# Nanobody variants against a DUF3806 domain-containing protein

The target was a DUF3806 domain-containing protein from Actinomycetes.

Target sequence: MDDPRARELREIERAVAPTLDRALDDWVPVDTLIWNAIQVVPEDSDRFAGFFAAVLGYLLREGLMIVGDIGDTGFEPWTSSIEDTVERVIRECQAVDWSPQGSLCWLSNTPKGDQRAQ

Starting nanobody, numbered sequentially: EVQLVESGGGLVQPGGSLRLSCAASGFTFSKYAMSWVRQAPGKGLEWIGTIARKGDTAYNPSLKSLVTISRDNSKNTLYLQMNSLRAEDTATYYCAASKVVKDEEGHLNFDYWGQGTTVTVSS

Predicted starting complex, target first:
């Protein structure tokens, strides 16, 4: 509880859990993750972009979700590295003031992510 | 037997609006992500947008201001509202269904396609 890293992980998990649950048997736009992250760290906080990067990075490094686009073949995963993916998502979300309204990337649970949500 | 049947196409003047419907049967509609795709004469398929099972939407950015996708799971029906239509929107419009079934990479394919409905935008 007093350990800063333990507190950060608890904050990350507070955004992660509802995101994985919403994505159980469905795809979600990055807007869903933004909304859940805002419930933990306000969007207007100087910490928000760093917190969101930590949340997204956790999801990807733990193998819980993948990032992709929805296109004419369905869900099309990005092939970039985790670091490049996180950087790109942050940059694109900042460019629209964290309000993509479905215009940016989407997230899908992996089988591990589905298991974690149940 | 699975069926997706588009309707609502026809002739419309430039600047006009049109609402297309896609009636689904033979599968559990609420378990599928649904998409609209179009094909203009002599061109390839162009994705318009997708609506997830729970109603979240994604749109082709070049079309986002012109279209709205919705679904009514109680009526097994998918909708496409198009506004401010232009000659380049002349196309056959298809609905498609994708069950959200993930492989290790999360890839999904369209399982079912409709026959299409033709929209002609012309004076």
């Amino acid at each position: 509880m007093d350990d800063p890293r333990a507190r950060e992980l608890r904050e990350i998990e507070r955004a992660v859990a509802p995101t994985l649950d919403r994505a159980l048997d469905d795809w979600v736009p990055v807007d869903t993750l933004i909304w859940n992250a805002i419930q933990v760290v306000p969007e207007d906080s100087d910490r928000f972009a760093g917190f969101f990067a930590a949340v997204l990075g956790y999801l990807l490094r733990e193998g819980l979700m993948i990032v992709g686009d929805i296109g004419d073949t369905g869900f099309e995963p990005w092939t970039s590295s985790i670091e490049d993916t996180v950087e790109r998502v942050i940059r694109e979300c900042q460019a629209v003031d964290w309000s993509p309204q479905g215009s940016l990337c989407w997230l899908s649970n992996t089988p591990k992510g589905d298991q974690r949500a149940q | 037997e699975v069926q997706l049947v588009e309707s609502g196409g026809g002739l419309v003047q430039p600047g006009g609006s049109l609402r297309l419907s896609c009636a689904a049967s033979g599968f559990t509609f609420s378990k599928y992500a649904m998409s609209w795709v179009r094909q203009a004469p002599g061109k390839g398929l162009e994705w318009i947008g997708t609506i997830a099972r729970k109603g979240d939407t994604a749109y082709n950015p070049s079309l986002k201001s012109l279209v709205t996708i919705s679904r009514d799971n109680s009526k097994n029906t998918l909708y496409l509202q198009m506004n401010s239509l232009r000659a380049e929107d002349t196309a056959t419009y298809y609905c498609a269904a994708s069950k959200v079934v993930k492989d290790e990479e999360g890839h999904l394919n369209f399982d079912y396609w409709g026959q299409g409905t033709t929209v002609t935008v012309s004076s």

All structures and outcomes were computed rather than measured, with each effect judged by comparing predicted interfaces.

## Trial 1

Swapping in A52P, A58S and H107Q was predicted to be harmful. In the starting binder, A58 of CDR2 rested against target I70 and W106, while A52 and CDR3 residue H107 only grazed the target. The variant could not be placed reliably, so a polar serine beside nonpolar side chains was only one possible cause.

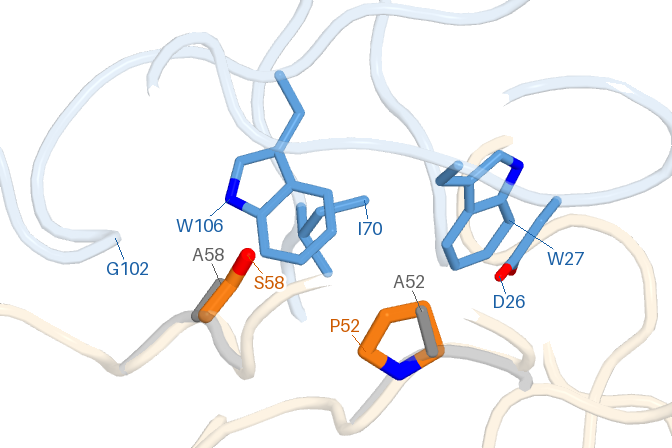
A58S and A52P are overlaid on the earlier pose near target D26, W27, I70 and W106, with old side chains gray, new ones orange and target residues blue. In every panel, a dashed line is a polar contact in that particular model; the text follows the consensus of the predictions, so the two can differ.

## Trial 2

With A58L and G106L, predicted binding was weaker than for the starting design. Both swaps enlarged small binder residues, A58 against target I70 and W106, and G106 in CDR3 near target F75. Crowding was plausible, but no dependable pose emerged to show it.

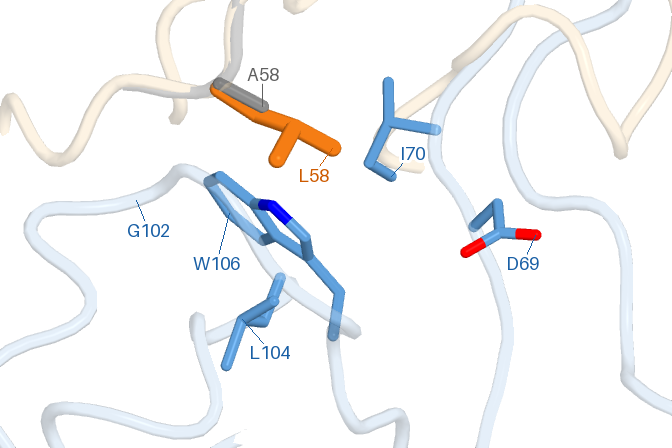
A58L is overlaid on the earlier pose beside target I70, L104 and W106.

## Trial 3

R53H with K102L also weakened predicted binding, leaving the starting design in place. Binder R53 in CDR2 had hydrogen-bonded to the backbone of target D25. K102 in CDR3 had bonded to the backbone of target A23 and formed a salt bridge with target D114. Losing positive charge beside an acidic surface may have mattered, although the variant's placement was uncertain.

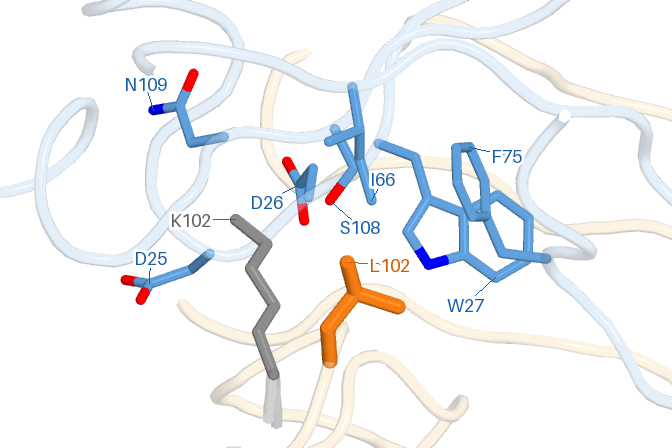
K102L is shown with target D25, D26, W27 and N109.

## Trial 4

A52W and F110S were predicted to be helpful, giving a new best design so far. Where alanine had hardly reached, binder W52 hydrogen-bonded to target D26 and lay against I70 and W106. Binder position 110, in CDR3, lost only a faint contact with target D72.

The pose shifted: binder N60 and the V101 backbone gained hydrogen bonds to target D72 and D26, respectively, while binder R53 lost its bonds to D25 and D26. Filling space at position 52 was the likelier benefit, though neither swap was tested alone.

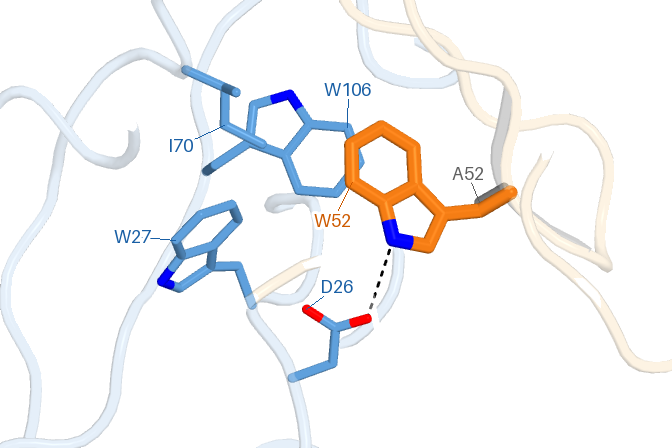
A52W is shown with target D26, W27, I70 and W106, with the old binder overlaid on the new pose.

## Trial 5

Predicted binding became far weaker with W52F, V101E and H107Y, which were discarded. No reliable pose resulted. Binder V101 in CDR3 had sat against target W27, its backbone bonded to D26, so a glutamate there may have been repelled by the aspartate. Phenylalanine also lacked the hydrogen-bond donor of W52, while binder H107 had made only marginal contacts.

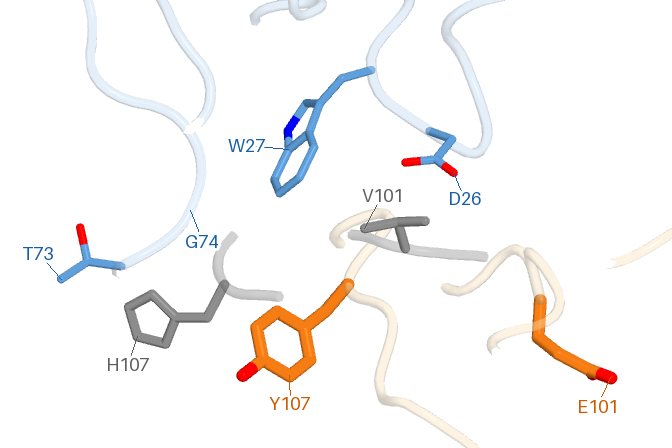
H107Y and V101E are overlaid on the earlier pose near target D26, W27, T73 and G74.

## Trial 6

The CDR2 swaps W52F, K54F and T57I strengthened predicted binding and were carried forward. Binder F52 gave up the hydrogen bond but nestled against target D26, W27, I70 and W106. Binder K54 had held a positive charge near target R22, whereas F54 lay against that arginine without repulsion. Binder I57 only brushed target W106.

Salt bridges also formed from binder R53 to target D25 and from binder D56 to target R22. No single swap could be credited, but the result suggested that W52F was not the main problem in trial 5.

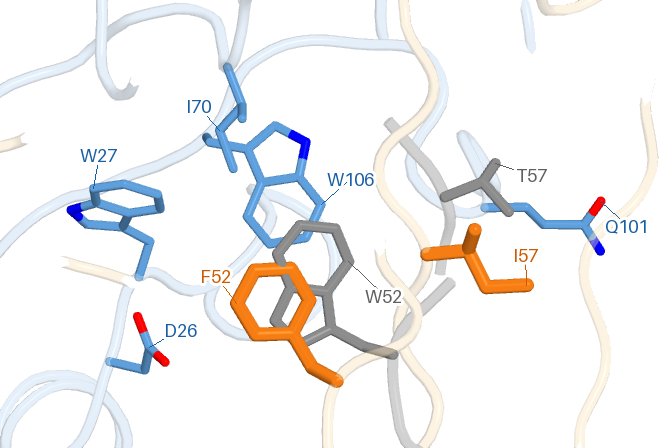
W52F and T57I are shown with target D26, W27, I70, Q101 and W106.

## Trial 7

D56A, A58L and G106I were predicted to be very harmful, and were dropped. The first removed the binder's salt bridge to target R22. The others added bulk where binder A58 met target I70 and W106, and where binder G106 shared a backbone hydrogen bond with target F75. As in trial 2, crowding remained an inference because the variant had no trustworthy pose.

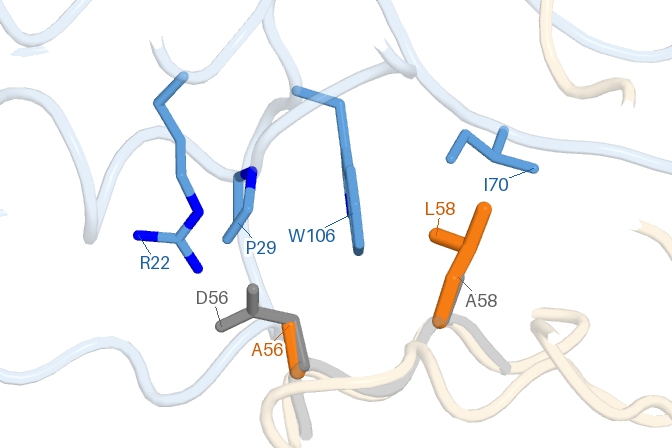
D56A and A58L are overlaid on the earlier pose near target R22, P29, I70 and W106.

## Trial 8

V101Y and L108H, both in CDR3, gave much weaker predicted binding than the best design so far. Binder Y101 kept contact with target W27 but lost D26. Binder H108 also stayed on W27 and added hydrogen bonds to the target backbone at D72 and G74. These gains apparently failed to offset the losses, which included binder F52's contact with target I70 and binder R53's salt bridge to target D25.

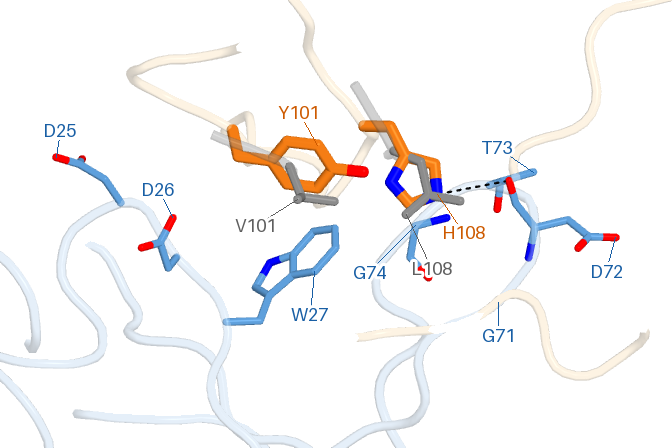
L108H and V101Y are shown with target D26, W27, D72, T73 and G74.

## Trial 9

The pair I57T and V100F was predicted to be harmful and was not kept. Binder position 57 remained peripheral, while F100 in CDR3 pressed on target D25, which valine had scarcely reached. A large nonpolar ring may have suited that carboxylate poorly, but the contacts offered no clear explanation.

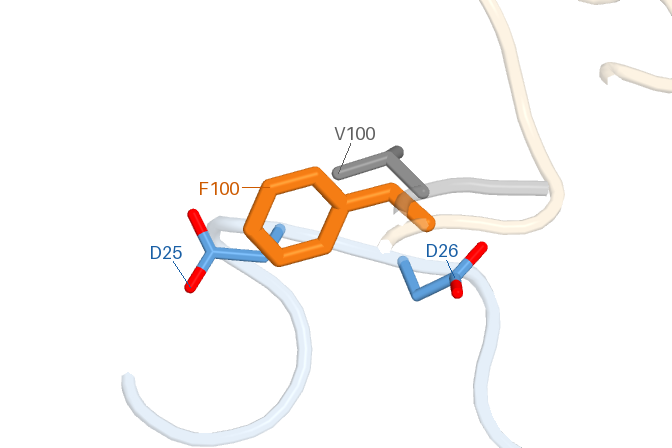
V100F is shown beside target D25 and D26.

## Trial 10

Predicted binding was stronger with Y59T and S110F, and this variant became the best design so far. Binder Y59 in CDR2 had only skimmed target I70, and neither T59 nor the restored F110 touched the target consistently. Direct contacts did not explain the gain.

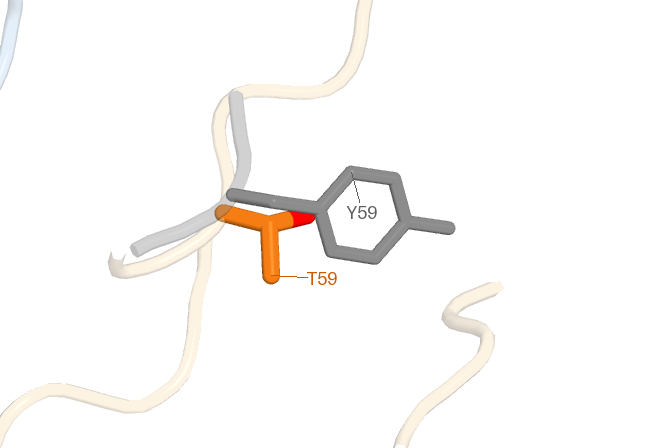
Y59T is shown with no target residue close enough to be drawn.

## Trial 11

F54K and H107Y made predicted binding far weaker and were set aside. Binder K54 still touched target R22, but brought two positive groups together again. Binder Y107 settled against target T73, which histidine had only grazed, and binder V101 no longer packed against target D26. Either charge repulsion or a disturbed CDR3 could have been responsible.

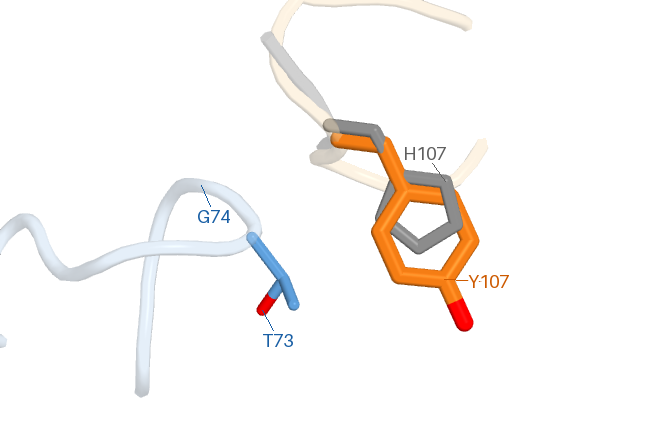
H107Y is shown beside target T73 and G74.

## Trial 12

Relative to the best design so far, F52L with A58P was predicted to be very harmful. Binder L52 retained target D26 but lost W106. Binder P58 kept target I70 and W106 and added W27, yet the hydrogen bond from binder N60 to target D72 disappeared. Leucine may have filled the site less well than an aromatic ring, or proline may have strained the backbone.

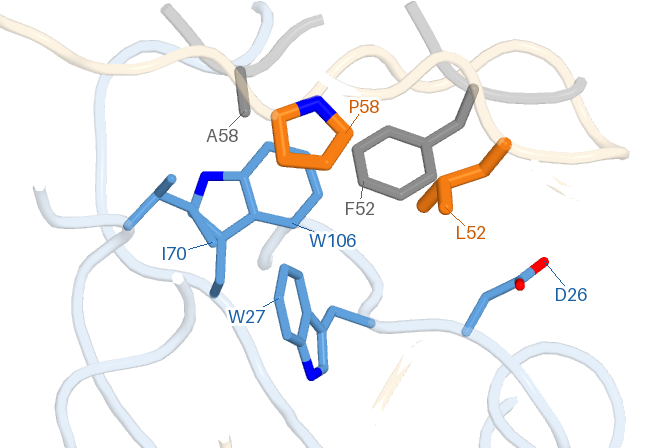
F52L and A58P are shown with target D26, W27, I70 and W106.

## Trial 13

Much weaker predicted binding followed D56T, K102R and H107Y, so none was retained. Binder T56 made a hydrogen bond to target R22 in place of the salt bridge. Binder K102 had by now been lying on target D26 and W27, whereas R102 engaged N109 and D114. Binder Y107 made no stable contact, and N60 again lost target D72. The new contacts appeared to be poor substitutes.

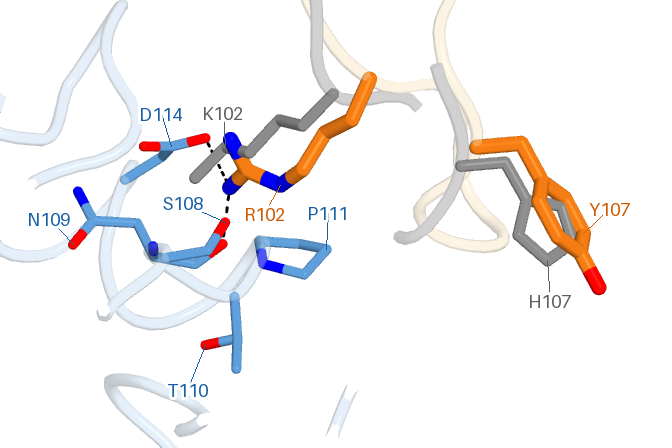
K102R and H107Y are shown with target S108, N109 and D114, with the old binder overlaid on the new pose.

## Trial 14

F54R and V101K were predicted to be harmful, leaving the best design so far unchanged. Binder R54 gained a salt bridge to target D25 but sat near the like charge of R22. Binder K101 lost valine's contacts with target D26 and hardly reached W27. Added positive charge thus seemed insufficient, even beside an acidic patch.

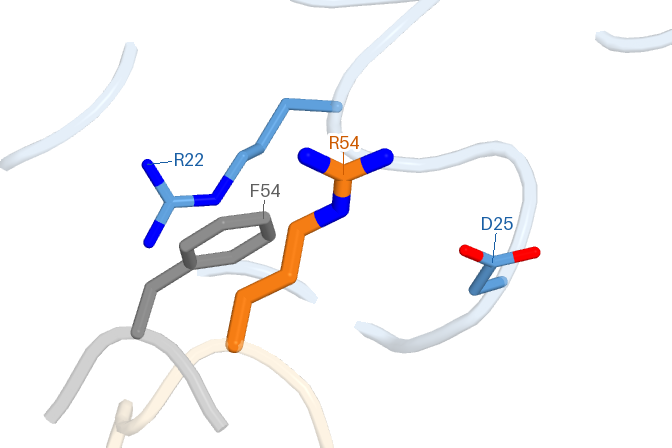
F54R is shown with target R22 and D25.

## Trial 15

With D56E, K102N and L108Y, predicted binding was far weaker. Binder E56 preserved the salt bridge to target R22, and Y108 spread along target G71 to G74. However, binder N102 left target D26 and W27 for A23, N109 and D114, and binder N60 lost its bond to target D72. As in trial 13, moving position 102 away from D26 and W27 may have been costly.

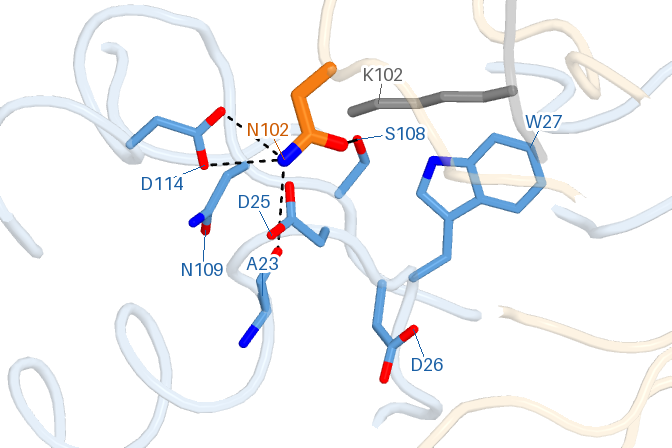
K102N is shown with target A23, D26, W27, N109 and D114, with the old binder overlaid on the new pose.

## Overall design and target preferences

The best design came from trial 10, with far stronger predicted binding than the start and a confidently modelled interface. Its net swaps were A52F, K54F, T57I and Y59T.

Final sequence: EVQLVESGGGLVQPGGSLRLSCAASGFTFSKYAMSWVRQAPGKGLEWIGTIFRFGDIATNPSLKSLVTISRDNSKNTLYLQMNSLRAEDTATYYCAASKVVKDEEGHLNFDYWGQGTTVTVSS

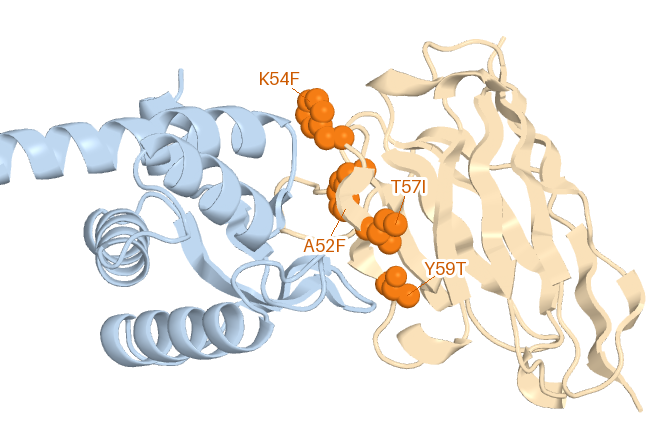
The final complex is shown with the target pale blue, the binder pale orange and side chains that differ from the start as orange spheres.

Because swaps always came in groups, preferences at single positions were inferred. In binder CDR2, the predictions favored an aromatic ring at 52 against target D26 and W106, an uncharged ring at 54 against target R22, and a small alanine at 58 against target I70 and W106. Binder R53 and D56 supplied complementary charges to target D25 and R22. From the framework, W47 covered target I70 and G71, and N60 hydrogen-bonded to target D72.

In binder CDR3, the predictions favored compact V101 and long-chained K102 on target D26 and W27, nonpolar L108 on target W27 and G74, and G106 bonded to the backbone of target F75. They disfavored variants with a positive charge at binder position 54, serine, leucine or proline at 58, charge or bulk at 101, large side chains at 106, tyrosine at 107, or replacements for D56, K102 or L108, even when those variants added contacts elsewhere.